Side-chain changes in a nanobody designed against a RelE/ParE family toxin

The target is a RelE/ParE family toxin from a type II toxin-antitoxin system of Actinomycetes. Its site combines a largely hydrophobic helical surface, bearing a few charged residues, with a strand near the N-terminus.

Target sequence: MYLIVPDTDTTEQIAALPTEVLREFAEILSVLELTPWAGQPQNADNPDGAVRRWTFGPAHAGQLVYLIDDRAREVHLLMVQWFGTLGDQP

Starting nanobody: ELQLVESGGGLVQAGGSLTVSCAASGFTSDIFFMHWSRQAPGKERELVATIKSSGDIYYADTVKGRFTISRDNAKNTLYLQMNSLKPEDTAMYYCARLDIGRYISIYWGQGTQVTVSG

A model of the two together, with the target as the first chain:
Amino acid sequence: MYLIVPDTDTTEQIAALPTEVLREFAEILSVLELTPWAGQPQNADNPDGAVRRWTFGPAHAGQLVYLIDDRAREVHLLMVQWFGTLGDQP
Amino acid sequence: ELQLVESGGGLVQAGGSLTVSCAASGFTSDIFFMHWSRQAPGKERELVATIKSSGDIYYADTVKGRFTISRDNAKNTLYLQMNSLKPEDTAMYYCARLDIGRYISIYWGQGTQVTVSG
Repeated sequence: MYLIVPDTDTTEQIAALPTEVLREFAEILSVLELTPWAGQPQNADNPDGAVRRWTFGPAHAGQLVYLIDDRAREVHLLMVQWFGTLGDQP
Repeated sequence: ELQLVESGGGLVQAGGSLTVSCAASGFTSDIFFMHWSRQAPGKERELVATIKSSGDIYYADTVKGRFTISRDNAKNTLYLQMNSLKPEDTAMYYCARLDIGRYISIYWGQGTQVTVSG
């Protein structure tokens, strides 16, 4: 299993996610604990690259970017973005 | 030892009420999310309700106005009070918790069965 490692910025980004998408987000992290290489490569010109991404939420408004450290068995969260409107409506 | 244990499921008549509980033990994180999901036979698991440690709450449209999620911080117990139950609410109900600390940790309960008969 891989350990999921946030930092201060990604902790704040996760805490700010809309409450309605948190189950889907937790399910994605559960997949990353087992098969982190299943995500899309962040750079399409480097399909085997260790920086991956995963979209989530309605209209794919959420994006998770992470780095796989295969030797340490860690997934380092780099960015958790929500592209919804300013906290109320689209 | 970190555990989520659901209880309170059972058989209830349509229009009735039932409360399911999820006892959480050993958790120390200040930033966490908890949710109830349900899965009926042959169907995908669906979200029922979510609560953030901040107090923010979300309900799925199918249960809004009938179900209430709440948390007793002193007992570390999550509740789902279900009113006006319908046969469509028949499912296995699962508690889950996501903790954010040095690592992100995800915990799933084993589920409690709720059966609503007409």

All structures and effects on binding are computed, and none has been tested experimentally. Numbering is sequential along each chain rather than by an antibody scheme. Every change is made in the binder, and each variant is compared with the template, the best design so far.

1. Y58K/Y103M replaces two tyrosines: Y58 in CDR2 lies against target T19 and E20, and Y103 in CDR3 against target strand residues L3 and V5. The pair greatly decreases predicted affinity. No reliable binding mode emerges, possibly because one or both patches need a broad ring to cover them.

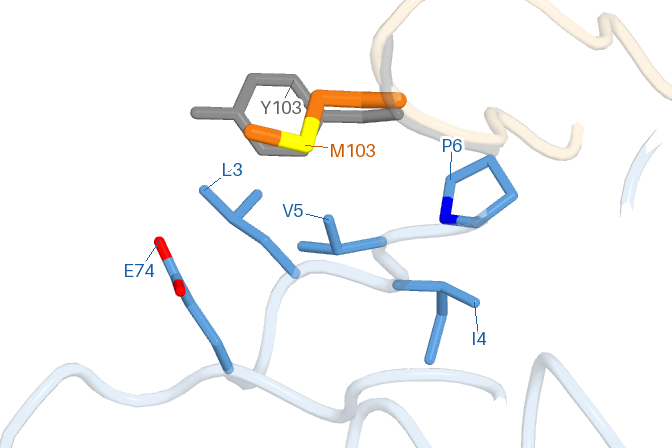
Y103M beside target L3, V5 and P6, with the old side chain gray, the new one orange and target residues blue. Here and below, any dashes link polar atoms that lie close in one sampled model; only those that persist from model to model count as bonds in the text.

2. K52T/Y58I/I106L alters Y58 again, along with I106 in CDR3, which touches target L29, and K52 in CDR2, which hydrogen-bonds to the target backbone at A15 and L17. Incorporating these changes is expected to reduce affinity sharply. The binder's placement is uncertain; threonine is probably too short to make lysine's bonds, although its effect is not isolated.

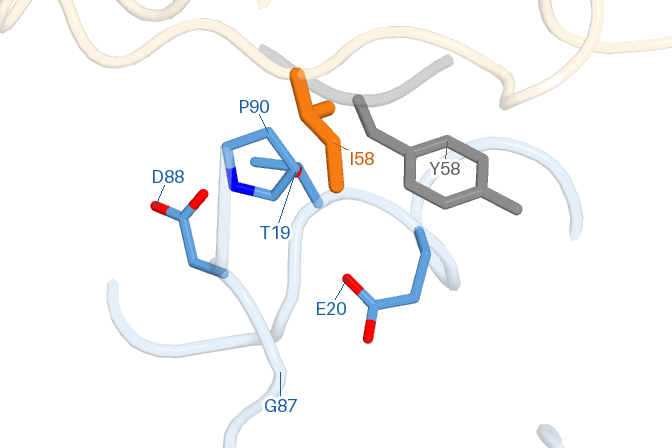
Y58I near target T19, E20 and D88.

3. F33L/D56S changes a CDR1 ring resting on target I14, A15 and L22, and a CDR2 aspartate that grazes target T19. In silico, affinity falls far below the template's. No dependable complex forms, and leucine may cover the hydrophobic patch less fully than phenylalanine.

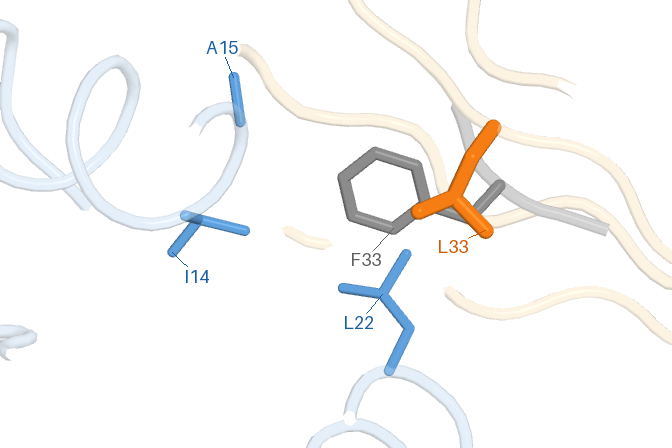
F33L with target I14, A15 and L22.

4. Consider I100V/Y103F/I104F, all in CDR3. I100 contacts target T11 and I14, while I104, next to Y103, forms a backbone hydrogen bond with target I4 and nestles among I4, P6 and L29. The combination severely hurts predicted binding. The interface is unresolved although all three new residues are hydrophobic, suggesting that shape or the tyrosine hydroxyl matters.

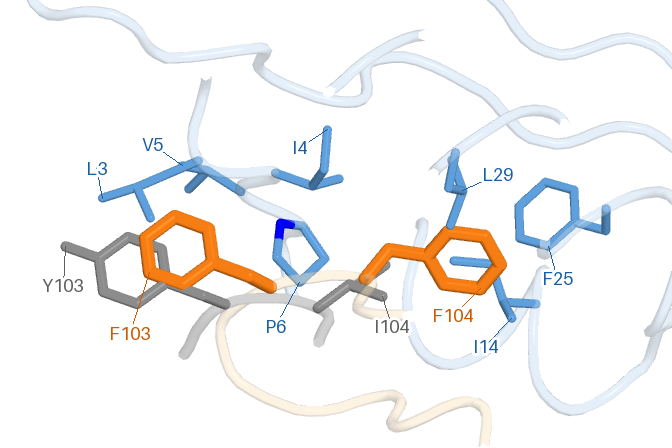
I104F and Y103F overlaid on the template's pose, near target L3, I4, V5 and L29.

5. F33W/D56T/Y58E enlarges the ring on target I14, A15 and L22 and alters both CDR2 residues near target T19. Relative to the template, the modeled interaction is much weaker. The variant cannot be placed reliably; tryptophan may be too bulky, or glutamate may repel target E20.

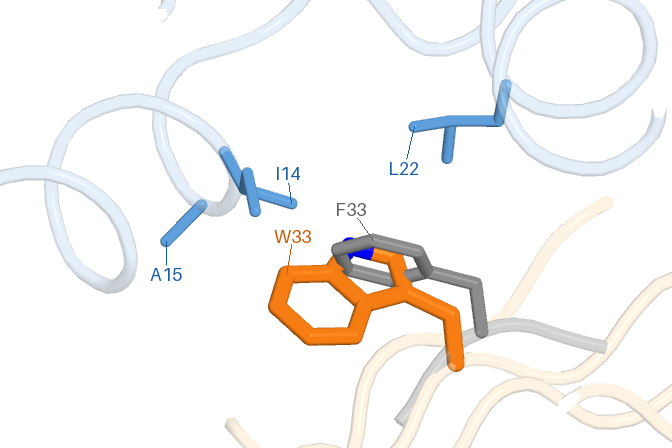
F33W with target I14, A15 and L22.

6. I100N/I104Y introduces polar groups where isoleucines meet target T11 and I14, and target I4, P6 and L29, respectively. These changes decrease computed affinity substantially. No clear arrangement results, plausibly because burying polar groups against mostly nonpolar surface is costly.

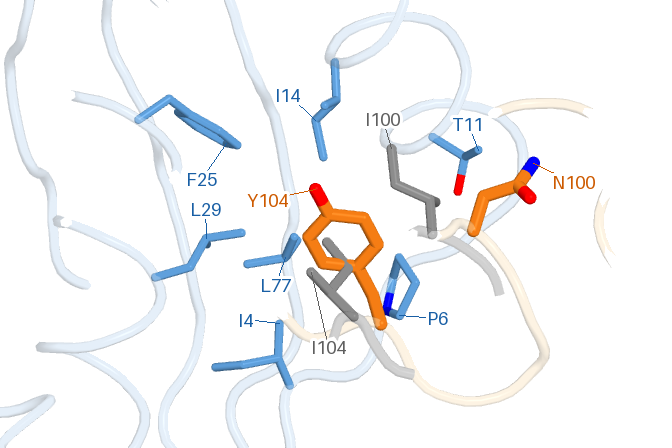
I104Y and I100N among target I4, P6, T11, I14 and L29.

7. L98K/I104M puts a charge where CDR3 L98 touches target A26, and a flexible chain beside the target strand. Incorporating both is predicted to reduce affinity greatly. The geometry is uncertain, but a lysine confined against alanine would lack a compensating charge.

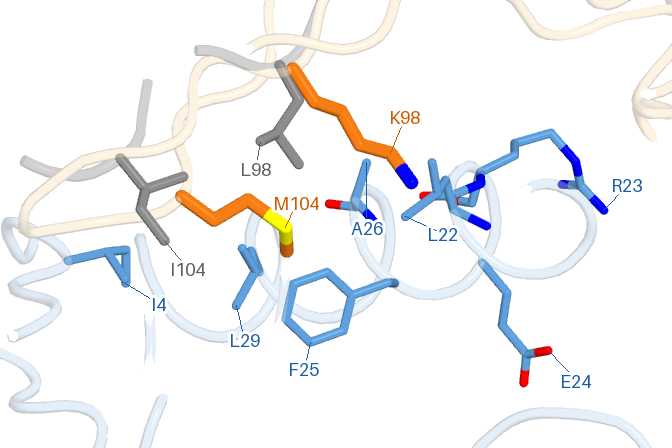
I104M and L98K overlaid on the template's pose, near target I4, F25, A26 and L29.

8. K52I/I106E replaces the lysine bonded to the target backbone and the isoleucine on target L29. In silico, affinity declines steeply. No trustworthy complex is obtained. Either change could be responsible: isoleucine has no side-chain hydrogen-bond donor, and glutamate is a poor partner for leucine.

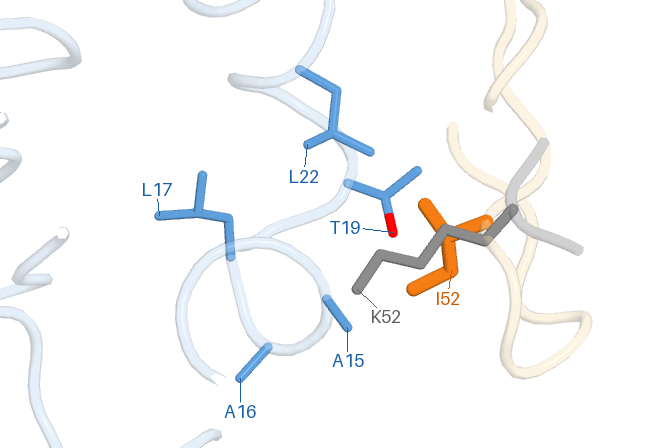
K52I overlaid on the template's pose, near target A15, L17, T19 and L22.

9. Take H35Q/D56S/I104F, which alters the CDR1 histidine against target R23, the aspartate near target T19 and the isoleucine on target I4. The set badly hurts predicted binding. The binding mode is undefined, as in every earlier variant replacing I104, hinting that this position prefers a compact branched side chain.

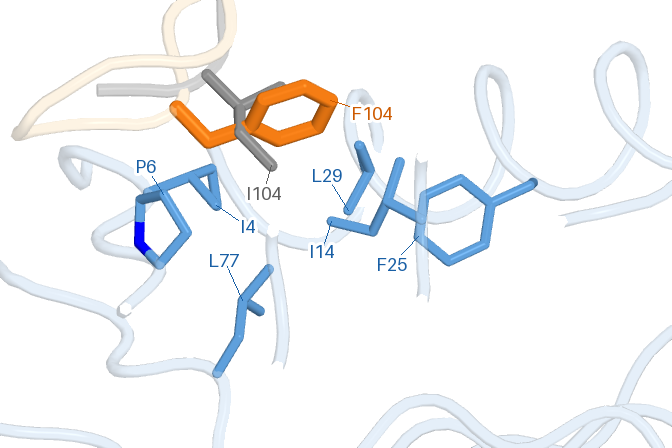
I104F among target I4, P6, F25 and L29.

10. H35T/D56S places small hydroxyl-bearing residues where histidine meets target R23 and aspartate skims target T19. The modeled interaction is stronger, and this variant becomes the template. Binder T35 both touches and hydrogen-bonds to target R23, S56 contacts target P90, and F33 shifts from target I14 to A26. Threonine may accommodate the arginine better, though neither change is tested alone. D56S now seems less likely to explain variants 3 and 9.

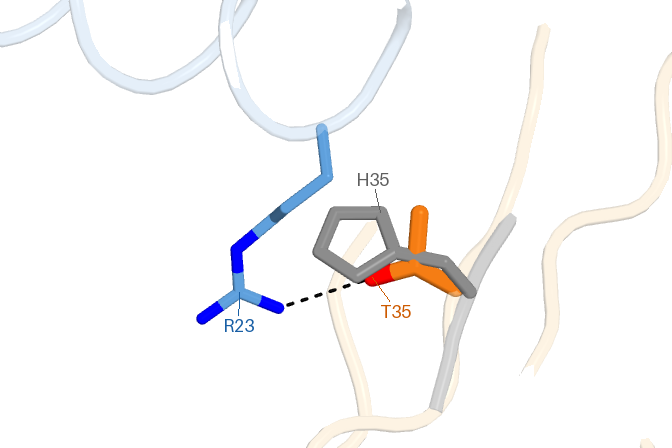
H35T beside target R23.

11. Y58L/Y103F replaces the tyrosines on target T19 and E20 and on target L3 and V5. The pair markedly decreases predicted affinity. Both new residues keep those partners, but elsewhere binder F33 loses target A26, T50 loses target L22, and framework S37 loses a hydrogen bond to target R23. One or both tyrosines may therefore help seat the whole binder.

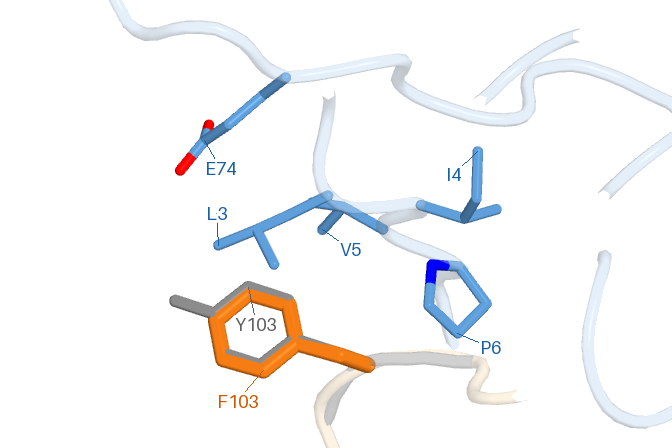
Y103F beside target L3, V5 and P6.

12. F33L/M34S/T35H changes three CDR1 residues: F33 touches target L22 and A26, M34 has no persistent target contact, and T35 bonds to target R23. Incorporating them is expected to reduce affinity considerably. No convincing complex remains. Besides the loss of the ring and the threonine, replacing a methionine that typically faces the nanobody core may loosen the loop.

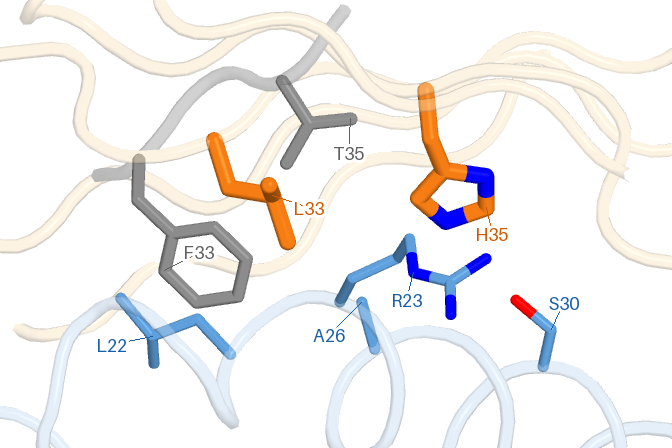
F33L and T35H near target L22, R23, A26 and S30.

13. F33Y/I104Q adds a hydroxyl to the ring on target L22 and A26, and puts an amide where isoleucine meets target I4, P6 and L29. Computed affinity drops far below the template's. Placement is unreliable, and both changes plausibly bring polarity to surfaces that favor hydrocarbon.

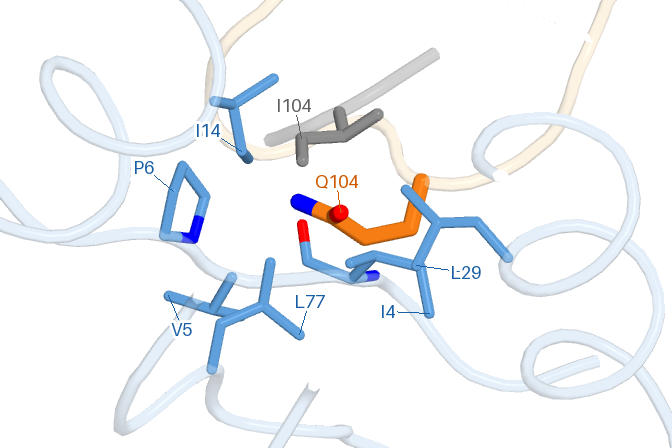
I104Q overlaid on the template's pose, near target I4, P6 and L29.

14. Consider F33L/Y58H, which shrinks the side chains on target L22 and A26 and on target T19 and E20. It greatly hurts predicted binding. The interface is again unresolved. Every variant containing F33L fares poorly, which suggests a need for phenylalanine, although other changes always accompany it.

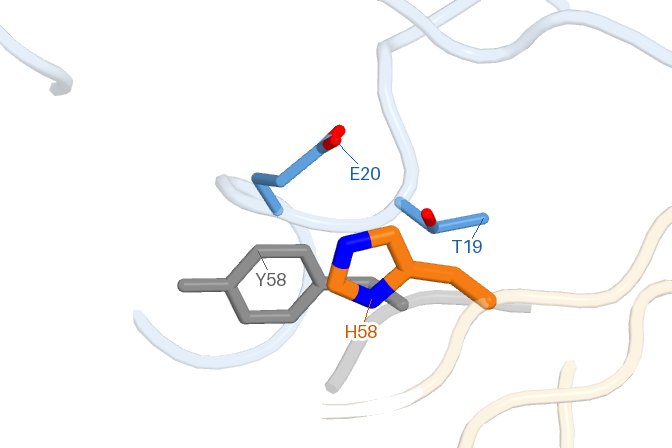
Y58H beside target T19 and E20.

15. G101E/R102V makes CDR3 more negative at two positions that only brush the target, G101 at target P6 and R102 at target V5 and P6. The predicted interaction is stronger than the template's, and both changes are carried forward. The new residues remain just as peripheral, so the contacts do not explain the gain.

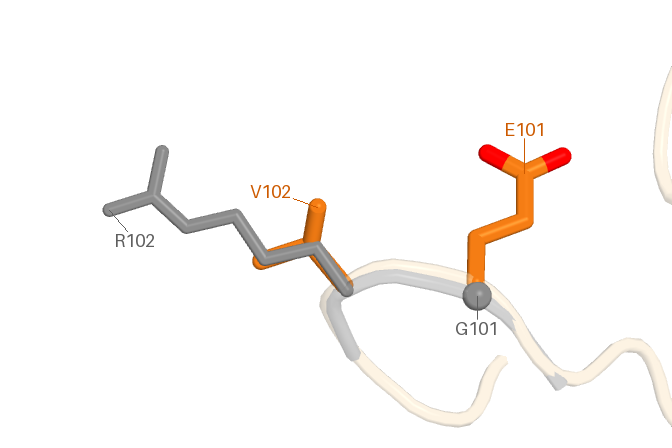
R102V and G101E, with no target residue close enough to be drawn.

16. I31V/L98M/E101G trims a CDR1 residue grazing target T11, replaces the leucine on target A26 and restores glycine near target P6. The changes increase predicted affinity and are retained. Binder M98 reaches target F25 as well as A26, V31 makes no lasting contact, and G101 stays peripheral. Binder F32 now covers target I14, A15 and L22, while I100 leaves target T11 and I14. Methionine's reach and the repacking of CDR1 may both contribute.

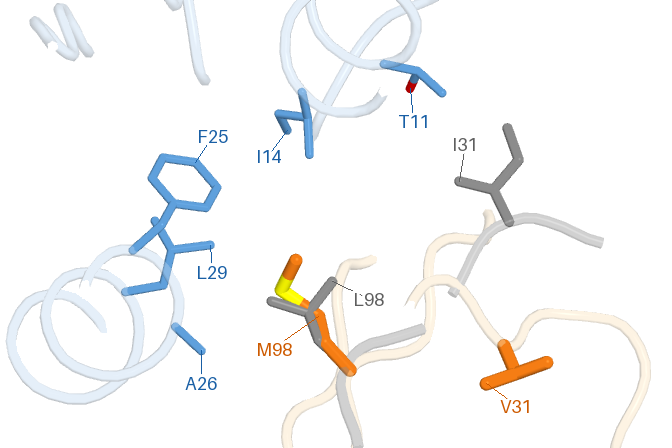
L98M and I31V near target T11, I14, F25 and A26.

Variant 16 is the best design overall. It carries I31V/H35T/D56S/L98M/R102V, has a confidently modeled interface and is predicted to bind far better than the starting nanobody.

Final sequence: ELQLVESGGGLVQAGGSLTVSCAASGFTSDVFFMTWSRQAPGKERELVATIKSSGSIYYADTVKGRFTISRDNAKNTLYLQMNSLKPEDTAMYYCARMDIGVYISIYWGQGTQVTVSG

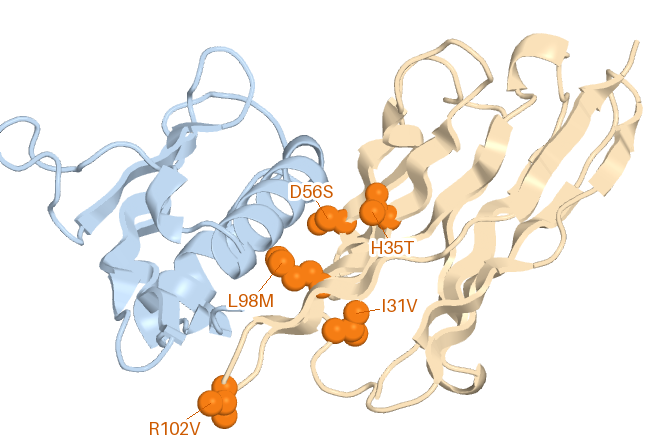
The final complex, with the target pale blue, the binder pale orange and side chains that differ from the start as orange spheres.

The predictions favor hydrophobic coverage of the target's helical surface: binder F32 and F33 over target I14, A15, L22 and A26, a flexible nonpolar M98 against target F25 and A26, and I106 against target A26 and L29. Framework W108 extends this patch and hydrogen-bonds to target S30. Along the strand, they favor binder Y103 over target L3 and V5, and a branched I104 whose backbone pairs with target I4.

Polar groups are favored where they find partners. Binder K52 bonds to the target backbone at A15 and L17 and forms a salt bridge with target D88, which also accepts a hydrogen bond from binder S56. Binder Y58 covers target T19 and E20. Small hydroxyl residues suit target R23: in the final model binder S37 supplies the hydrogen bond and T35 only packs against it, although binder R45 places a like charge nearby.

Because no change is tested alone, these preferences are inferences. The predictions disfavor combinations that replace binder F33, K52, Y58, Y103 or I104, even conservatively, or that put a charge at 98 or 106. They favor keeping those anchors and making modest adjustments around them.